Researcher: The target is a coil-containing protein from Burkholderiaceae: MNHRQLEKDIEHLEHVITRISGEDRIPLAYWRSRVDSVLTAELVPSQAQRVKRLNEALQALEARTKRIE

The starting nanobody, numbered sequentially along its chain, is: QVQLVESGGGLVQAGGSLRLSCAASGFTSSNSITAWFRRAPGKEREFVAAIDPNGDFPYYTDSVKGRFTISRDHAKNTVSLQMNSLRPEDTAVYYCARKVYSFSGGKYSTNEYWGQGTRVTVSA

Structure prediction before any mutation:
Amino acid sequence: MNHRQLEKDIEHLEHVITRISGEDRIPLAYWRSRVDSVLTAELVPSQAQRVKRLNEALQALEARTKRIE
Amino acid sequence: QVQLVESGGGLVQAGGSLRLSCAASGFTSSNSITAWFRRAPGKEREFVAAIDPNGDFPYYTDSVKGRFTISRDHAKNTVSLQMNSLRPEDTAVYYCARKVYSFSGGKYSTNEYWGQGTRVTVSA
Repeated sequence: MNHRQLEKDIEHLEHVITRISGEDRIPLAYWRSRVDSVLTAELVPSQAQRVKRLNEALQALEARTKRIE
Repeated sequence: QVQLVESGGGLVQAGGSLRLSCAASGFTSSNSITAWFRRAPGKEREFVAAIDPNGDFPYYTDSVKGRFTISRDHAKNTVSLQMNSLRPEDTAVYYCARKVYSFSGGKYSTNEYWGQGTRVTVSA
């Protein structure tokens, strides 16, 4: 994955991940898979901070979703 | 005007293959997820596969991993689902969906667009 492609993927995640609700039909595991993929990429420092915030937002959503049964 | 049109469904014997296509028109942004869902007789609609706007991150439900491949053709603005090693339990109406996540006027919104569905029947 080249740096331009990685930046586009991070930008898309930033647009959507804090806006996902528990009513979403796309599985939360899909979003976890995407965030994990960017976490394992070669990131410049500014991207690393952004991906850390994405991961924290997803972790919070995962915690909220598990409490709903 | 937004439109999703599925094609490629049909009747096939177990072990066979089918390729579904989803053609999209009228969308002004690539800021969306394209997904396939299916509904078997007497069941609720279930997630099958999804792909990001760039085509980098295919994702599959466990029951289809290794048998189904989702892919994106940017030139034709289509998303395809190649289904191999089909089983009778794959019998369903398959729906293409596109989900758009947006933030406008300080409010979160999610829009879902659906095709009419294409029937897949897998005989024993």

Modeller: All structures and outcomes here come from computation, not measurement.

Researcher: What does Tyr101→Phe in the binder's CDR3 do?

Modeller: It is predicted to be neutral. Either ring rests against the target's Val16 and Trp31, and Phe also reaches Arg19, so the hydroxyl seems dispensable. The starting design remains the template, the best design so far, on which each mutant is built.

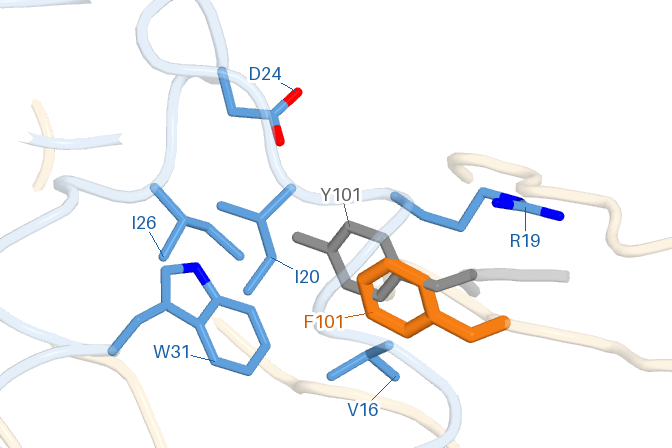
Tyr101→Phe, with the old side chain gray, the new one orange, and target residues including Val16, Arg19 and Trp31 blue. Only one of the repeated predictions is pictured each time, with dashes for its possible hydrogen bonds; the text goes by what most predictions agree on, which may be fewer bonds.

Researcher: And Lys99→Tyr with Phe103→Gln, both in CDR3?

Modeller: Predicted binding hardly changes, so the template stays. Tyr99 keeps the lysine's contact with target Ile26 but gives up its salt bridge to Asp24, suggesting that the bridge is not essential. Neither side chain at 103 touches the target consistently.

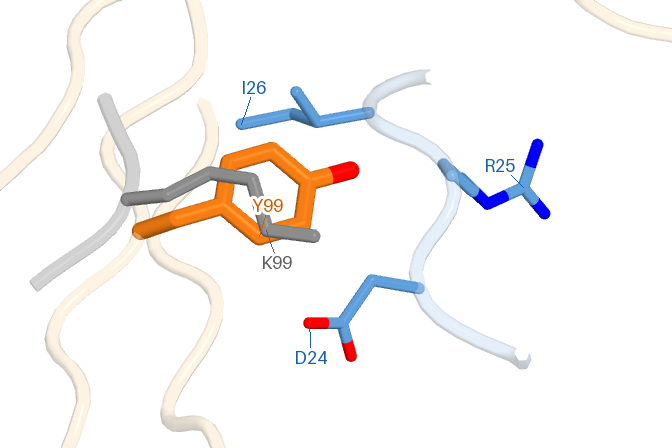
Lys99→Tyr beside target Asp24, Arg25 and Ile26.

Researcher: What about Ile33→Tyr in CDR1 with Tyr59→Asp in CDR2?

Modeller: The pair is predicted to weaken binding and is dropped. In the template, Ile33 nestles among target His12, Ile26, Tyr30 and Trp31, while Tyr59 lies along target Ala29, Tyr30 and Ser33. The mutant cannot be placed reliably, so there are no new contacts to interpret.

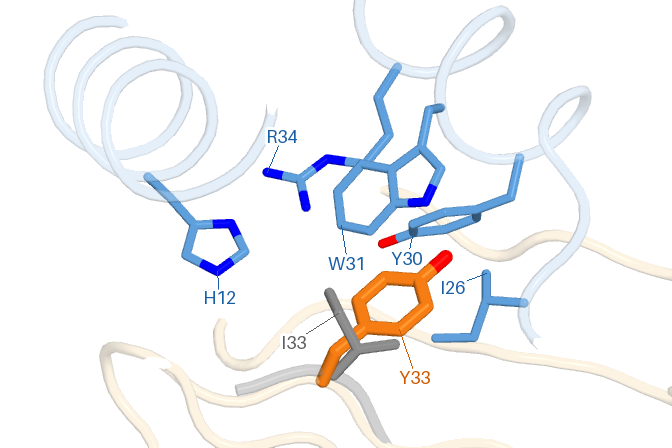
Ile33→Tyr laid onto the template's pose, near target His12, Tyr30 and Trp31.

Researcher: How does Lys99→Phe fare together with Tyr101→Phe?

Modeller: The modelled interaction gets stronger, and this becomes the template. Phe99 trades the salt bridge to target Asp24 for packing against Arg25, while keeping Ile26. Phe101 touches target Val16, Arg19 and Trp31, and its backbone hydrogen-bonds to His15. Since Tyr101→Phe alone is neutral, the gain probably needs Phe99, whose ring can cover the nonpolar parts of that target loop.

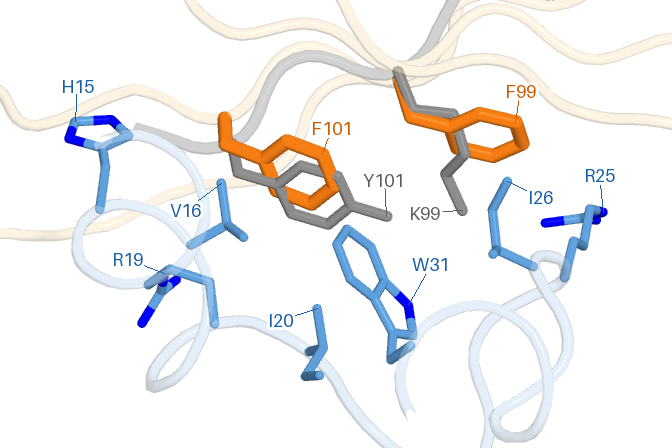
Lys99→Phe and Tyr101→Phe with target His15, Val16, Arg25, Ile26 and Trp31.

Researcher: Further along CDR3, what about Tyr108→Met and Ser109→Phe?

Modeller: They are predicted to be deleterious, and neither is kept. Met108 extends the tyrosine's contact with target Arg19 to His15 and Val16, but Phe109 loses the serine's faint contact with Arg19. The backbone bond from binder Phe101 to target His15 also disappears, which may offset the wider packing.

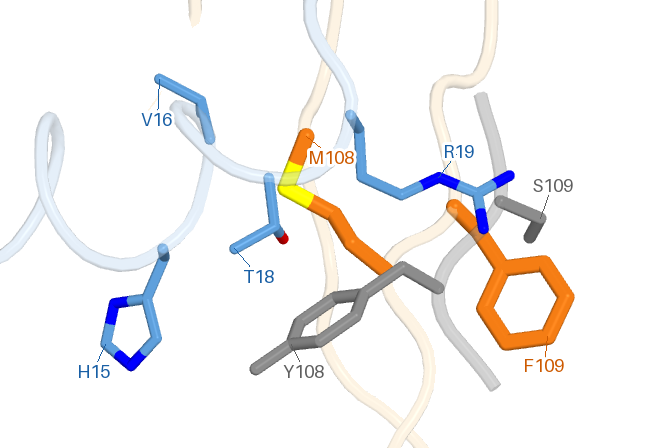
Tyr108→Met and Ser109→Phe near target His15, Val16 and Arg19.

Researcher: What does Ile33→Tyr do alone?

Modeller: It is predicted to weaken binding, so Ile33 stays. Tyrosine gains hydrogen bonds to target His12 and Arg34 but loses Ile26. Binder Asn31 and Pro53 lose their packing too, although CDR3 gains some. I infer that a compact hydrophobic side chain fits here better than a long ring with a polar tip.

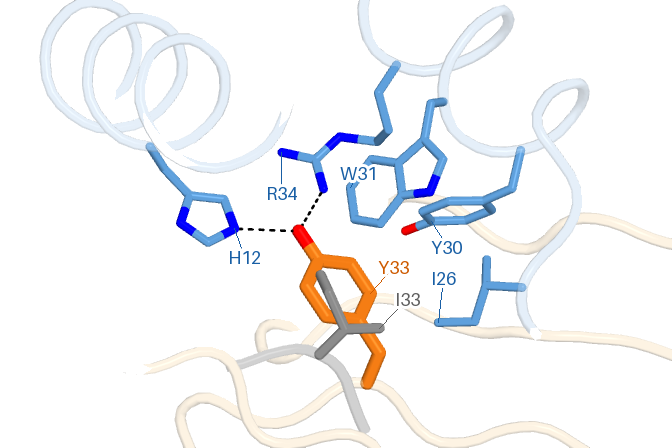
Ile33→Tyr among target His12, Ile26, Tyr30, Trp31 and Arg34.

Researcher: And Asp56→Glu with Tyr59→Gly in CDR2?

Modeller: The modelled interaction gets weaker, and the template stands. Glu56 still touches target Gln5 but lacks the aspartate's hydrogen bond to it. Glycine has no side chain to replace the ring over target Ala29, Tyr30 and Ser33, and binder Asn54 loses its bond to target Asp9. Either mutation could be responsible.

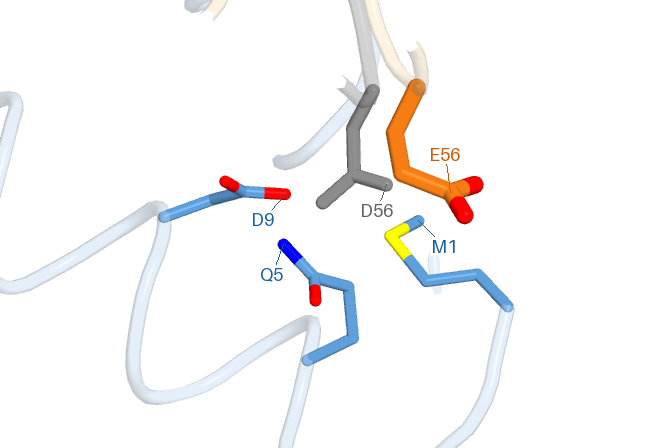
Asp56→Glu near target Met1, Gln5 and Asp9.

Researcher: What happens with Asn31→Arg in CDR1 and Ser109→Asn in CDR3?

Modeller: Together they are predicted to be beneficial, and both enter the template. Arg31 keeps the contact with target His15, adds a hydrogen bond to it, and bonds to His12 through its own backbone. Asn109 has no lasting contact, where serine grazes target Arg19. The new bonds make Arg31 the likelier contributor, but CDR3 packing also rearranges.

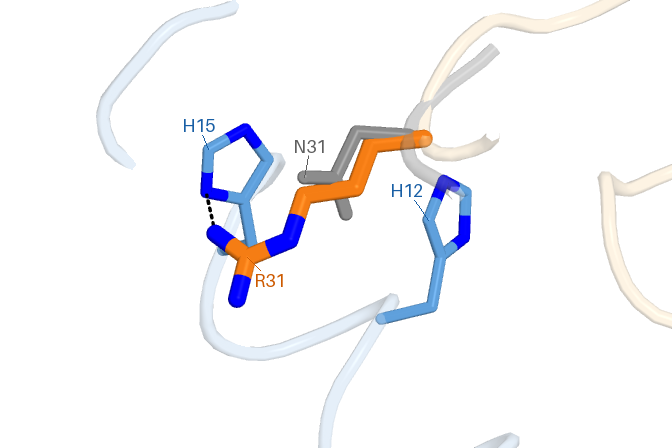
Asn31→Arg beside target His12 and His15.

Researcher: What about Gly55→Ser in CDR2?

Modeller: It is predicted to strengthen binding and is carried forward. Glycine makes no consistent contact, and serine only brushes target Gln5, Asp9 and Arg34. However, the pose shifts: binder Arg31 leaves target His15, lies against His12 and forms a salt bridge with Asp9, despite approaching the positive Arg34. The benefit may therefore be indirect, perhaps because serine restricts the loop's shape.

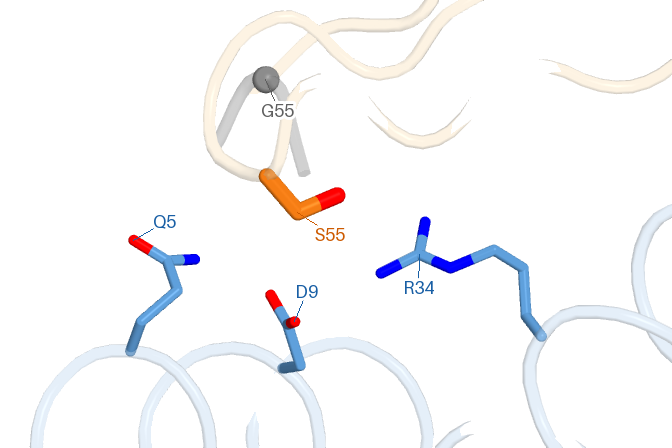
Gly55→Ser near target Gln5, Asp9 and Arg34.

Researcher: How about Tyr108→Trp with Thr110→Glu in CDR3?

Modeller: The modelled interaction gets much weaker, so both are discarded. Trp108 loses the tyrosine's hydrogen bond to target His12 and its contact with Val16, while Glu110, like threonine, only grazes target Arg19. Binder Arg31 also loses its bridge to target Asp9. The bulkier ring or the added negative charge may disturb the fit.

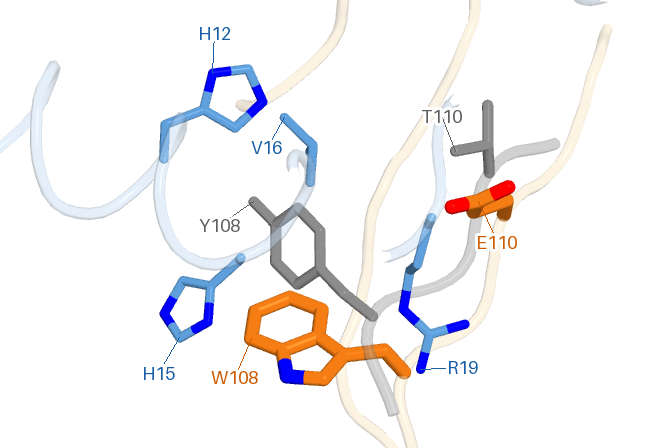
Tyr108→Trp and Thr110→Glu with target His12, His15, Val16 and Arg19.

Researcher: And Asn54→Asp in CDR2 with Tyr108→Phe?

Modeller: This mutant is predicted to bind more strongly and becomes the template. Where Asn54 scarcely reaches target Gln5, aspartate hydrogen-bonds to it and forms a salt bridge with Lys8, though the negative Asp9 is close. Phe108 gives up the bond to target His12 but covers His15, Val16 and Arg19. The new charge pair is a plausible cause, although neither mutation is isolated.

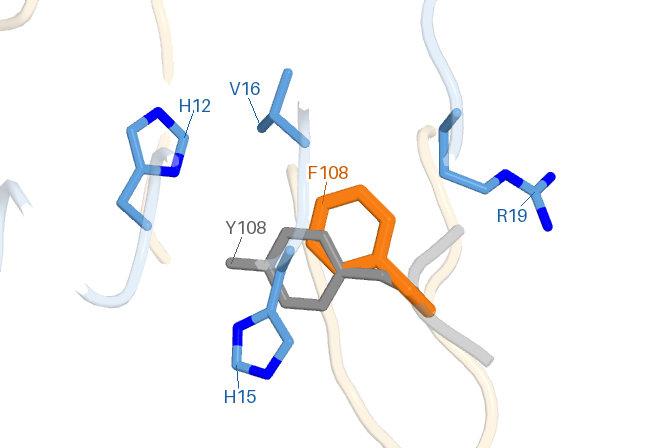
Tyr108→Phe beside target His12, His15, Val16 and Arg19.

Researcher: What does Phe101→Thr do in CDR3?

Modeller: It is predicted to be deleterious, so Phe101 stays. The ring spans target His12, Val16 and Trp31, whereas threonine only skims the first two. Binder Asp52, Phe103 and Phe108 also lose contacts. Threonine is probably too small to fill this site.

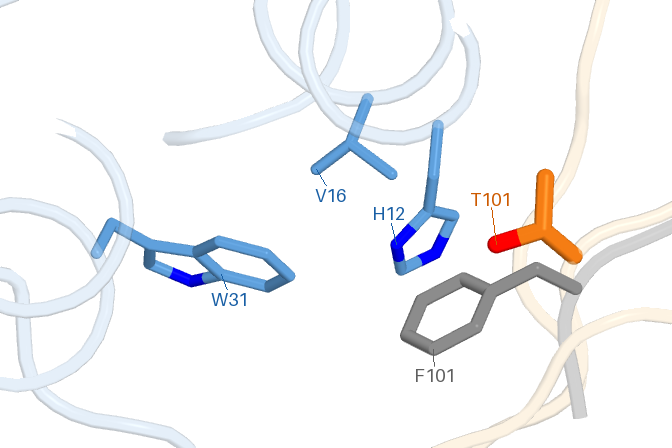
Phe101→Thr with target His12, Val16 and Trp31.

Researcher: What about Pro53→Leu in CDR2 with Thr110→Arg in CDR3?

Modeller: The modelled interaction gets stronger, and the template takes both. Unlike threonine, Arg110 reaches the target's loop, hydrogen-bonding to the backbone of Arg19 and pairing with Asp24. Neither residue at 53 makes a stable contact, but replacing proline could relax CDR2, so the credit cannot be assigned.

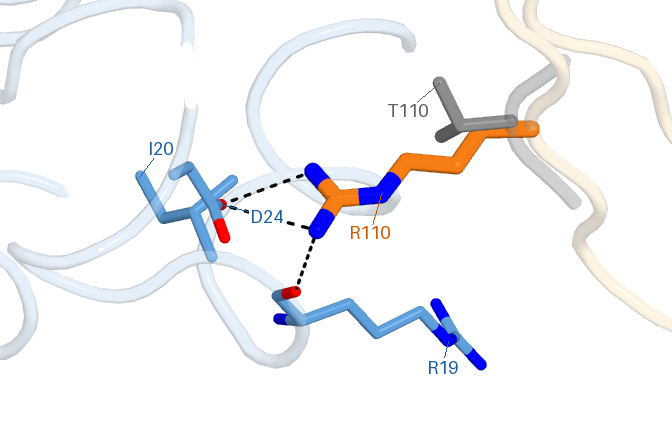
Thr110→Arg near target Arg19, Ile20 and Asp24.

Researcher: How does the reversion Arg31→Asn fare with Tyr59→Leu?

Modeller: That combination is predicted to weaken binding greatly and is set aside. Asn31 still touches target His12 but loses the salt bridge to Asp9 and the bond to Lys8's backbone. Leu59 keeps target Ala29 and Tyr30 but misses Ser33. Binder Ile33, Ala50 and Asp54 lose contacts too, so the damage appears to spread beyond the mutated sites.

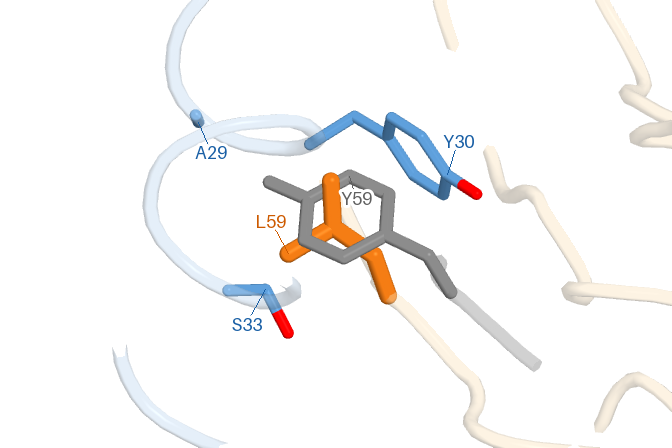
Tyr59→Leu beside target Ala29, Tyr30 and Ser33.

Researcher: And Phe108→Gln with Arg110→Trp?

Modeller: They are predicted to be neutral, leaving the template unchanged. Gln108 covers target His15, Val16 and Arg19, as phenylalanine does. Trp110 replaces arginine's polar bonds with packing against target Arg19, Ile20 and Asp24.

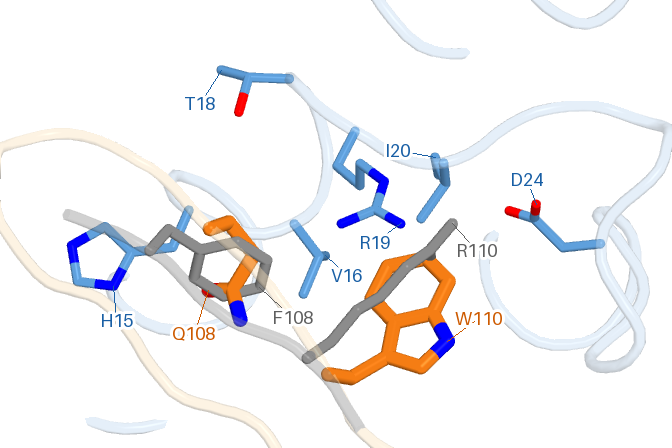
Phe108→Gln and Arg110→Trp with target His15, Val16, Arg19, Ile20 and Asp24.

Researcher: What about Phe108→Tyr with Arg110→Ser?

Modeller: The modelled interaction stays about level, and neither is adopted. Tyr108 regains its hydrogen bond to target His12, while Ser110 loses hold of target Arg19 and Asp24. The effects may cancel, or both may be small.

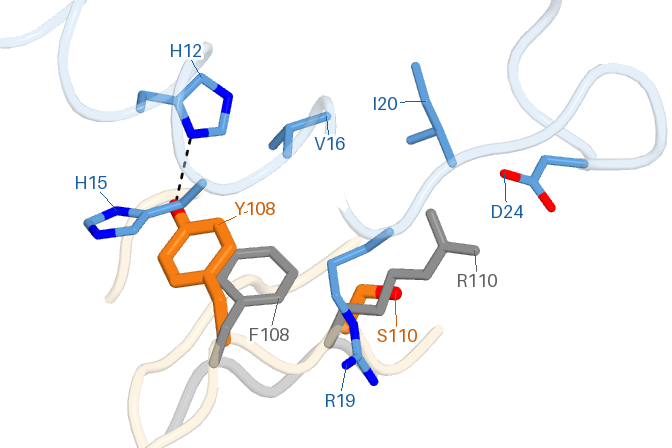
Phe108→Tyr and Arg110→Ser near target His12, His15, Arg19 and Asp24.

Researcher: And Phe108→Leu with Arg110→Val?

Modeller: Predicted binding is again much the same, so the template stays. Leu108 preserves the packing against target His15, Val16 and Arg19, and Val110 makes no lasting contact. With no new bond to compensate, this suggests that Arg110's salt bridge contributes little.

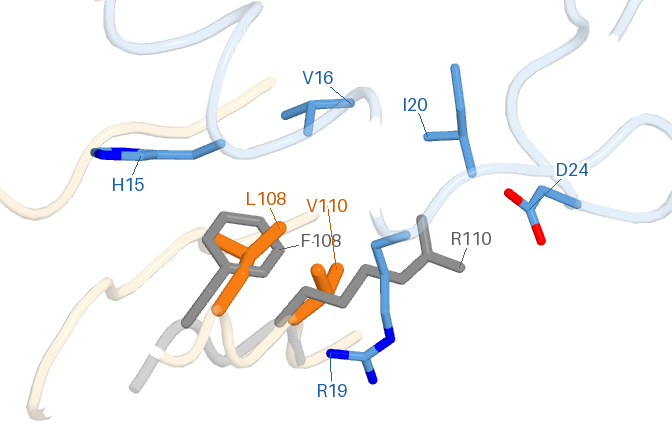
Phe108→Leu and Arg110→Val near target His15, Val16, Arg19 and Asp24.

Researcher: What happens with Tyr59→Phe in CDR2 and Phe99→Gly in CDR3?

Modeller: The pair is predicted to be deleterious and is not kept. Phe59 retains the contacts with target Ala29, Tyr30 and Ser33, but Gly99 gives up target Arg25 and Ile26. Binder Ile33, Phe101 and Phe108 also lose some packing. The missing ring at 99 is the likelier cause, though the lost hydroxyl at 59 could contribute.

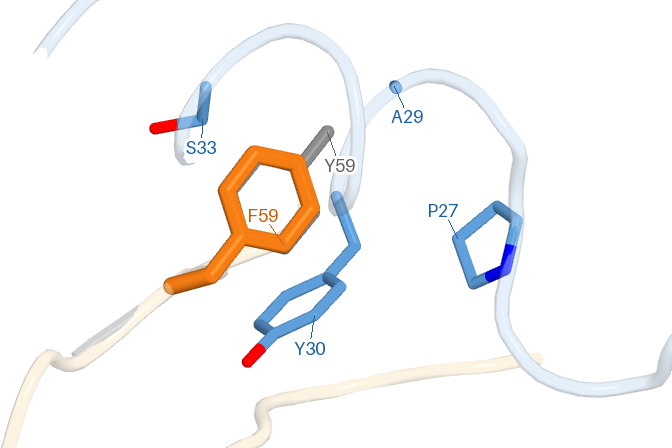
Tyr59→Phe with target Pro27, Ala29, Tyr30 and Ser33.

Researcher: Which design is best overall?

Modeller: The current template, which is predicted to bind far more strongly than the start and has a confidently modelled interface. It carries Asn31→Arg, Pro53→Leu, Asn54→Asp, Gly55→Ser, Lys99→Phe, Tyr101→Phe, Tyr108→Phe, Ser109→Asn and Thr110→Arg.

Its sequence is: QVQLVESGGGLVQAGGSLRLSCAASGFTSSRSITAWFRRAPGKEREFVAAIDLDSDFPYYTDSVKGRFTISRDHAKNTVSLQMNSLRPEDTAVYYCARFVFSFSGGKFNRNEYWGQGTRVTVSA

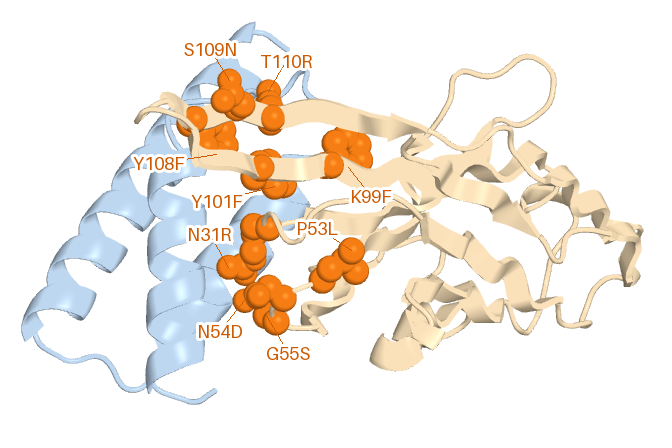
The final complex, with the target pale blue, the binder pale orange, and side chains that differ from the start as orange spheres.

Researcher: What does this target want from a binder?

Modeller: The predictions favor a hydrophobic centre: compact Ile33 against target Ile26, Tyr30 and Trp31, Phe99 against target Arg25 and Ile26, and an aromatic ring at 101 over target Val16 and Trp31. A ring at 59 also seems preferred along target Ala29, Tyr30 and Ser33, although that position never changes alone. The binder's unchanged framework residues Phe37, Phe47 and Trp114 cover the target loop at Arg25 and Pro27.

At the edge, they favor complementary charges, with Arg31 facing target Asp9 and Asp54 facing target Lys8, alongside serine at binder position 55. Positions 108 and 110 are more permissive: Phe, Tyr, Gln and Leu all serve at 108 in the pairings seen, and 110 need not be arginine.

They argue against tyrosine at 33, threonine at 101, stripping the rings from 59 or 99, and the pairs Met108 with Phe109 and Trp108 with Glu110. Extra hydrogen bonds do not reliably improve predicted binding when the surrounding packing suffers.